The target is the putative Se/S carrier protein-like domain-containing protein from Syntrophomonas.

Target sequence: MSNELLRSNNYALLTFASTSHALKAEKLLKSRQADFLVIPTLREISTSCGLSIKIAPANLLDYYNYLSGNKVLIEGTYQVAKEGKKNRVEQIQV

Starting nanobody, numbered sequentially along the chain: DVQLQASGGGSVQAGGSLRLSCVASQNIDSLNFMGWYRQVPGSQRERVALIGKGFTINAGSVEGRFTISRDNAKNSIYLQMNNLKPEDSAVYYCRANAFGQYWGQGTQVTVSS

All structures and binding outcomes described here are computed predictions, not measurements.

The first trial makes the mutation F99L in the binder's CDR3, and the modelled interface deteriorates. Phe99 lies across the target's strand residues Gln79, Val80, Ala81, Arg88 and Glu90, whereas the leucine variant cannot be placed reliably. A smaller, branched side chain probably covers this surface less well than a flat ring. The starting design remains the parent.

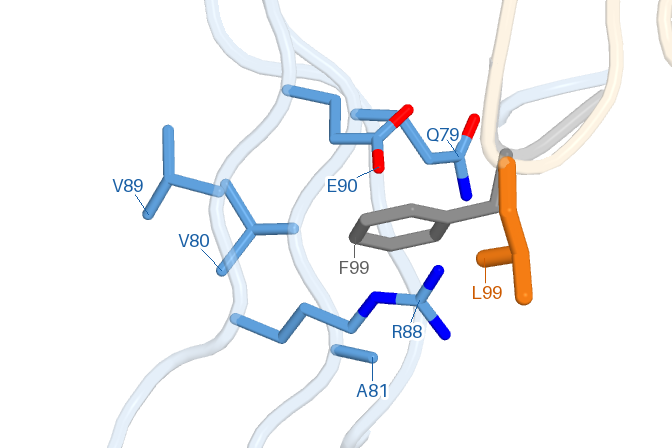
F99L laid onto the parent's pose, with the old side chain gray, the new one orange, and target residues including Gln79, Ala81 and Glu90 blue. Each close-up shows one of several predicted models, with close polar atoms joined by dashes; the text counts only contacts that most of the models share.

With A98Y, also in CDR3, the modelled interface improves greatly. Alanine only grazes target Gln79, while tyrosine is long enough to rest against it. The backbone of binder Phe99 also gains a hydrogen bond to Gln79, although that of Gly100 loses its bond to target Glu90. This variant becomes the parent.

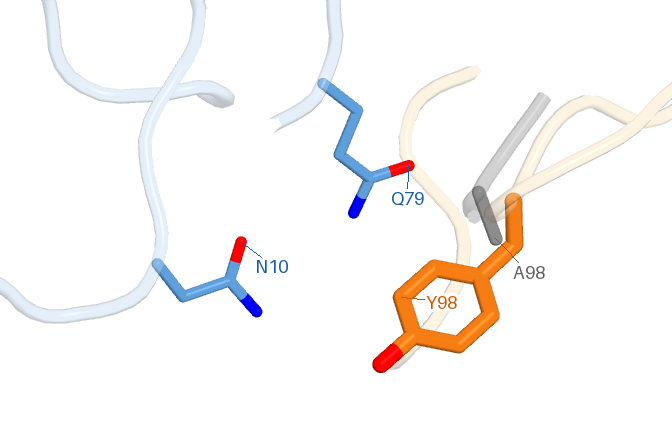
A98Y beside target Asn10 and Gln79.

Pairing F55K in CDR2 with Y98I makes the modelled interface deteriorate sharply. Phe55 spans Leu61, Asp62 and Asn65 on a target helix, but lysine retains only Asp62. Ile98 trades packing against target Gln79 for a backbone hydrogen bond. Losing either ring could be responsible, and neither mutation is kept.

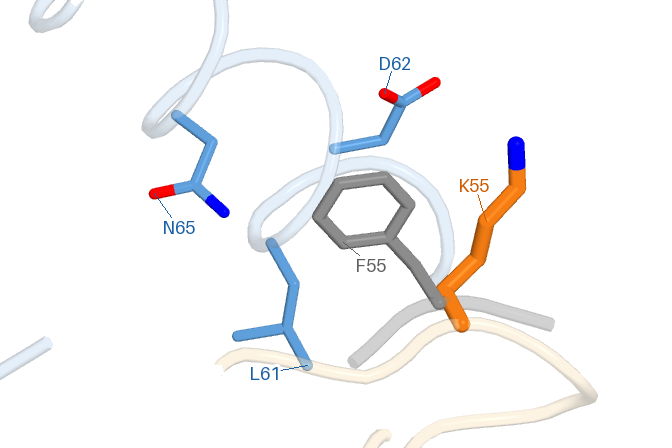
F55K with target Leu61, Asp62 and Asn65.

F55V is tried alone, and the modelled interface deteriorates. Valine still meets target Leu61 and Asp62 but no longer Asn65, suggesting that a short hydrophobic group covers too little of the helix. Binder Phe33 and Tyr98 also lose their packing with target Leu60 and Gln79, respectively. Phe55 stays.

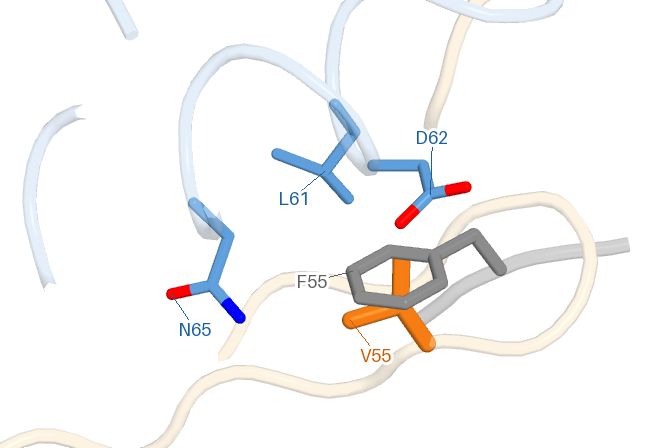
F55V with target Leu61, Asp62 and Asn65.

The next trial combines Y98F and F99Y, and the modelled interface deteriorates severely. In the parent, both rings touch target Gln79, and Phe99 extends over the neighbouring strand residues. The variant merely moves a hydroxyl from one ring to the other, yet has no dependable predicted placement, so contacts cannot show which change matters. Both are dropped.

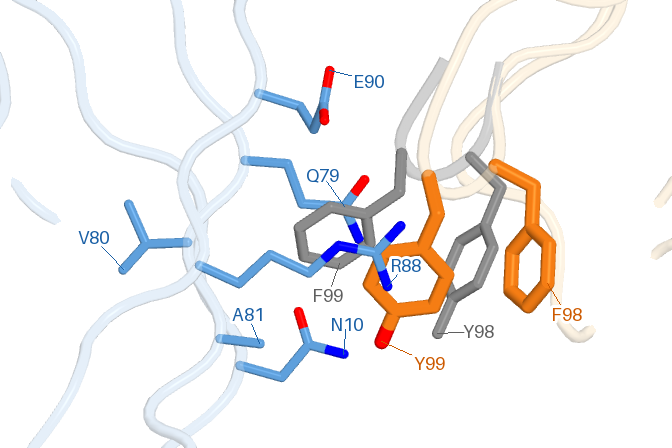
Y98F and F99Y laid onto the parent's pose, near target Asn10, Gln79, Arg88 and Glu90.

F55T together with Q101E leaves the modelled interface essentially unchanged. Threonine keeps the ring's contacts with target Leu61, Asp62 and Asn65 and hydrogen-bonds to Asp62. Since it is about the size of valine, its hydroxyl may compensate for the missing ring, though the pairing leaves this uncertain. Binder residue 101 remains peripheral, near target Ile92 and Gln93. The parent is retained.

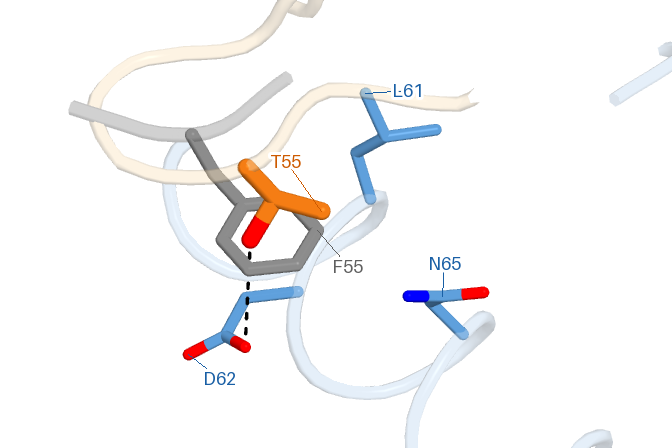
F55T with target Leu61, Asp62 and Asn65.

Under F99Q, the modelled interface deteriorates heavily. A flexible polar amide replaces the ring that covers the target's strands, and no reliable binding arrangement emerges. Taken with the leucine and tyrosine variants, this suggests a preference for a flat, nonpolar side chain. Phe99 stays.

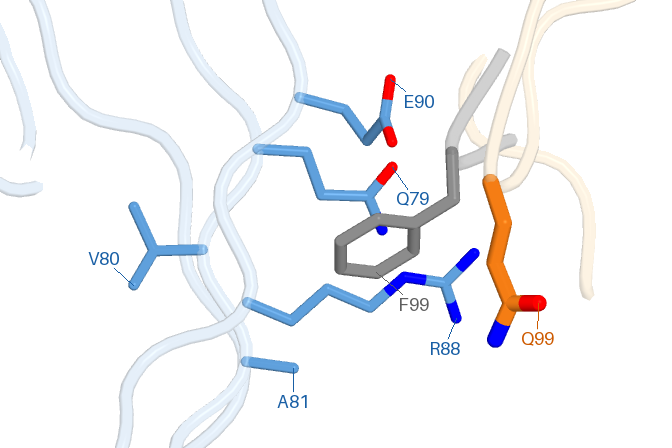
F99Q laid onto the parent's pose, with target Gln79, Val80, Ala81, Arg88 and Glu90.

N97Q lengthens a CDR3 amide side chain, and the modelled interface holds level. Either residue rests against target Ile92. Binder Asn32 gains contacts with target Pro57 and Leu60, but losses elsewhere, including the hydrogen bond from the binder's Phe99 backbone to target Gln79, may offset them. The parent keeps Asn97.

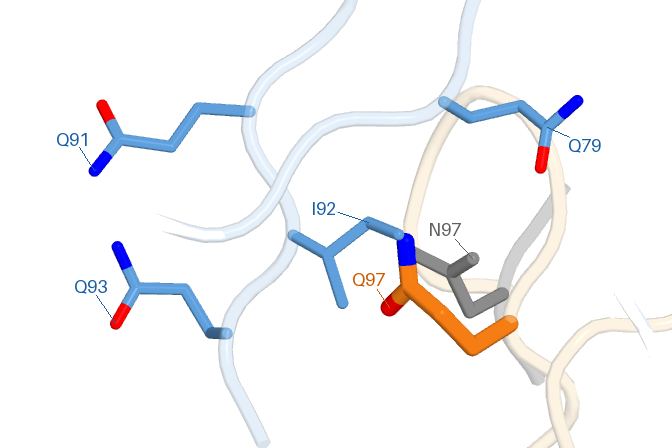
N97Q among target Gln79, Gln91, Ile92 and Gln93.

After G52D in CDR2, the modelled interface deteriorates greatly. Glycine hardly reaches target Leu61, whereas aspartate presses against it. The added contact probably carries a cost, because it puts a charge against a hydrophobic side chain, and the loop may also need glycine's flexibility. The mutation is discarded.

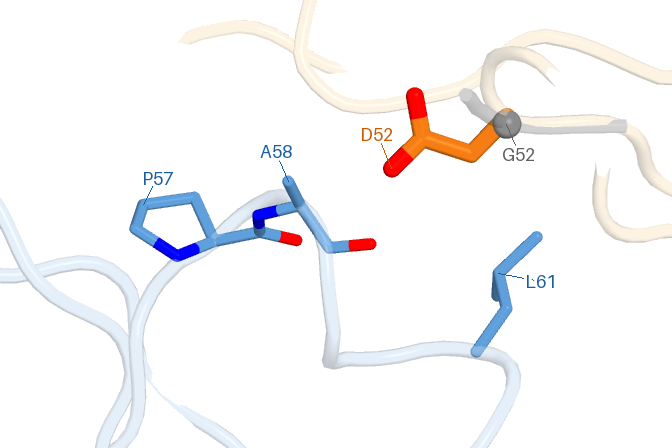
G52D near target Pro57, Ala58 and Leu61.

F55Y and I57R arrive together in CDR2, and the modelled interface improves. Tyr55 preserves the ring's contacts with target Leu61, Asp62 and Asn65. Arg57 gives up isoleucine's packing against Leu61 and Asn65 and only skims the latter. In CDR1, Asp29 now meets target Ala58, and Asn32 takes over target Leu60 and Ile92 from Phe33. This rearrangement may explain the gain, which cannot be assigned to either mutation alone. Both pass into the new parent.

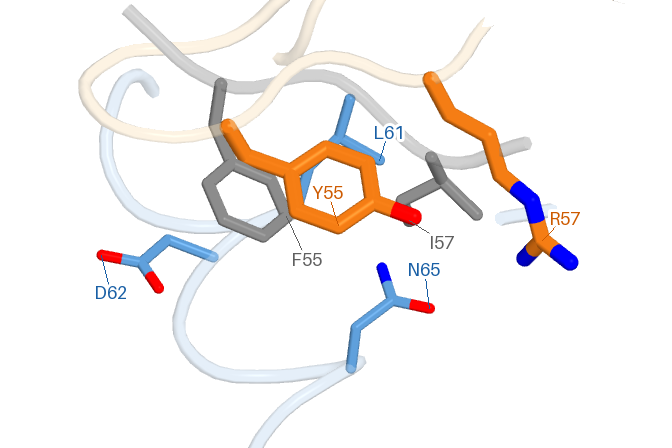
F55Y and I57R with target Leu61, Asp62 and Asn65.

When G54Y is combined with R57N, the modelled interface deteriorates steeply. Binder residue 54 exchanges a faint contact with target Asp62 for one with Asn59, and residue 57 stays marginal to target Asn65. The CDR1 contacts just gained disappear, perhaps because replacing glycine reshapes CDR2 and disturbs its neighbour, though the mutations are not separated. The parent stands.

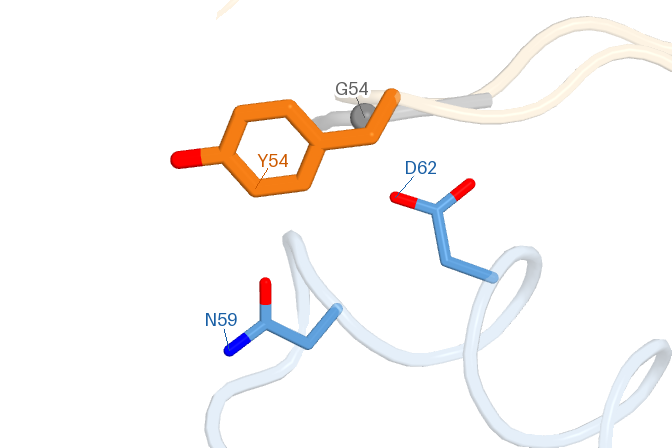
G54Y near target Asn59 and Asp62.

K53R makes no appreciable difference to the modelled interface. Both long, positive side chains lie against target Ala58, and the hydrogen bond to that residue runs between backbones, so the conservative swap preserves it. Lys53 is kept.

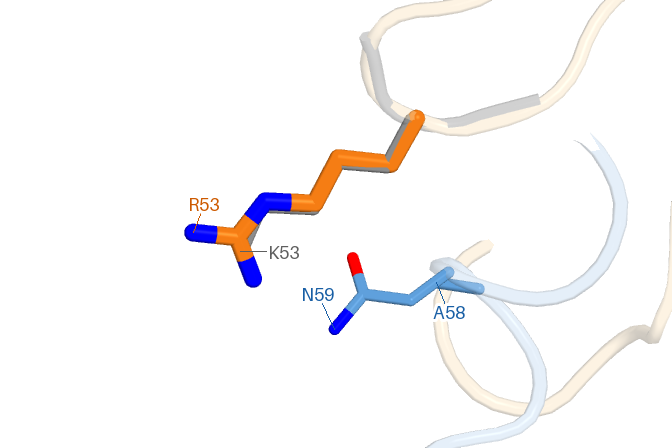
K53R beside target Ala58 and Asn59.

With I51V, the modelled interface stays about the same. This CDR2 residue only brushes target Leu61 in either form, so removing a carbon costs little contact. Ile51 remains.

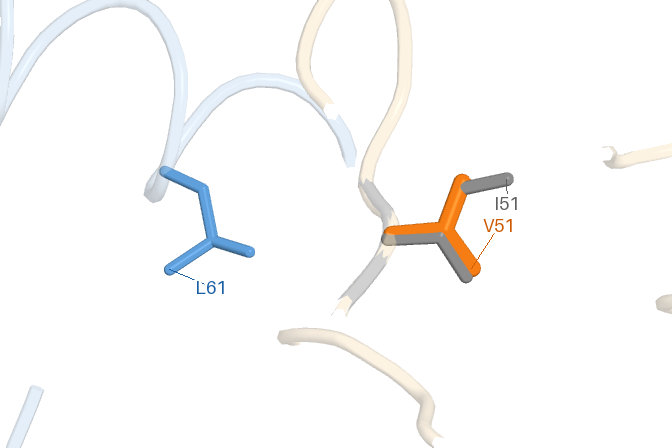
I51V near target Leu61.

N97Q is now made in the parent carrying Tyr55 and Arg57, and the modelled interface improves substantially. Here Asn97 scarcely reaches target Ile92, and the longer glutamine closes the gap. Binder Leu31 gains a backbone-to-backbone hydrogen bond with target Ala58, Asn32 settles against target Gln79, and Tyr98 hydrogen-bonds to target Asn10. In the earlier parent, asparagine already reaches Ile92, which may be why the same mutation is neutral there. Gln97 is carried forward.

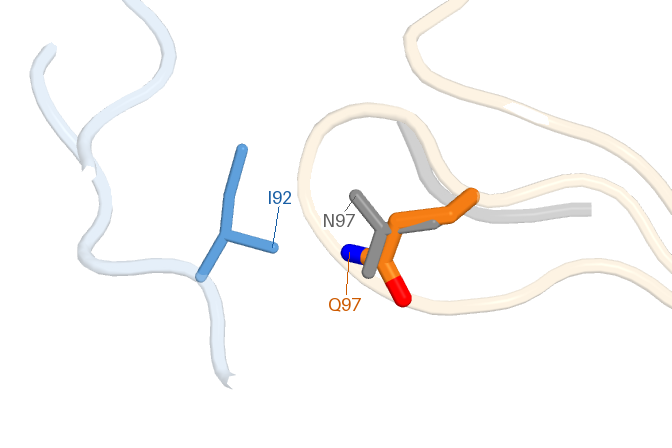
N97Q beside target Ile92.

K53Y follows, and the modelled interface deteriorates sharply. Tyrosine still touches target Ala58 but loses the backbone hydrogen bond, and the binder shifts. Its Ser30 and Leu31 lose their backbone bonds to target Asn10 and Ala58, respectively. The bulky ring seems incompatible with the close approach these bonds require, and Lys53 stays.

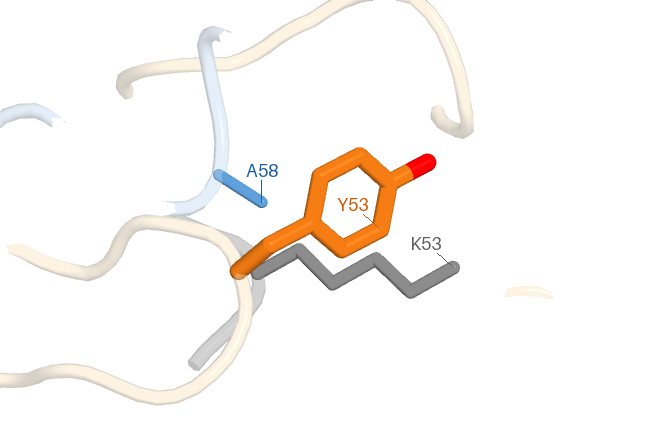
K53Y at target Ala58, with the parent laid onto the new pose.

With L50F in CDR2, the modelled interface deteriorates. Both side chains contact target Leu61, so that contact alone does not explain the result. Binder Asn32 loses its packing with target Gln79, and Gly100 its backbone bond to target Glu90, hinting that the extra bulk unsettles the wider fit. Leu50 is retained.

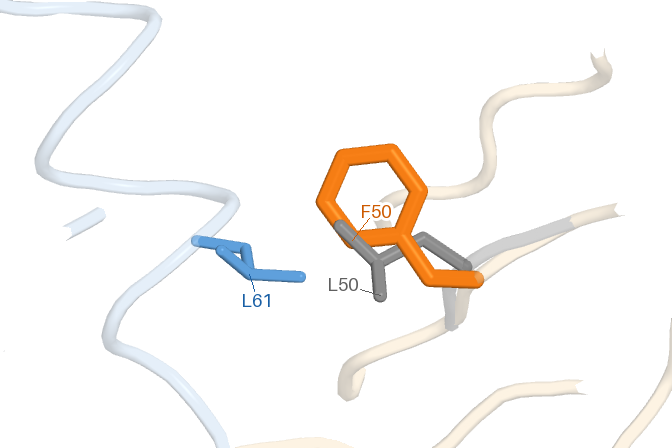
L50F beside target Leu61.

The best design overall carries F55Y, I57R, N97Q and A98Y. Its modelled interface is confidently predicted and greatly improved over the start.

Final sequence: DVQLQASGGGSVQAGGSLRLSCVASQNIDSLNFMGWYRQVPGSQRERVALIGKGYTRNAGSVEGRFTISRDNAKNSIYLQMNNLKPEDSAVYYCRAQYFGQYWGQGTQVTVSS

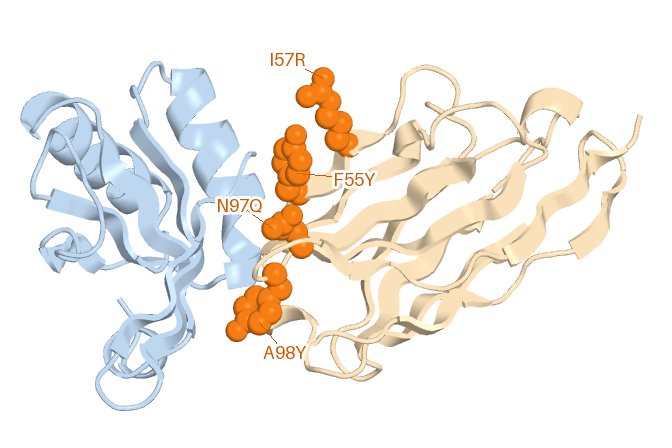
The final complex, with the target pale blue, the binder pale orange, and side chains that differ from the start as orange spheres.

The predictions favor a binder that covers both the target's strands and its helix. On the strands, CDR3 supplies Phe99 across Gln79 to Ala81 and Arg88 to Glu90, Tyr98 against Asn10 and Gln79, and a Gly100 backbone hydrogen bond to Glu90. Binder position 97 appears to need enough length to reach target Ile92, with the benefit of glutamine depending on the surrounding sequence.

On the helix, the predictions favor binder Phe33 and Leu50 against target Leu61, and a residue at binder position 55 that spans target Leu61, Asp62 and Asn65. An aromatic ring does this, as does threonine in a paired trial. Lysine or arginine at binder position 53 preserves the backbone bond to target Ala58. CDR1 links the two surfaces through the backbones of Ser30 and Leu31 and through Asn32, which meets target Leu60, Gln79 and Ile92.

The predictions argue against replacing the binder's Phe99, placing aspartate at 52 or valine at 55, and adding aromatic bulk at 50 or 53. Lysine at 55, tyrosine at 54, asparagine at 57 and replacements of Tyr98 are also suspect, though that evidence comes only from paired mutations.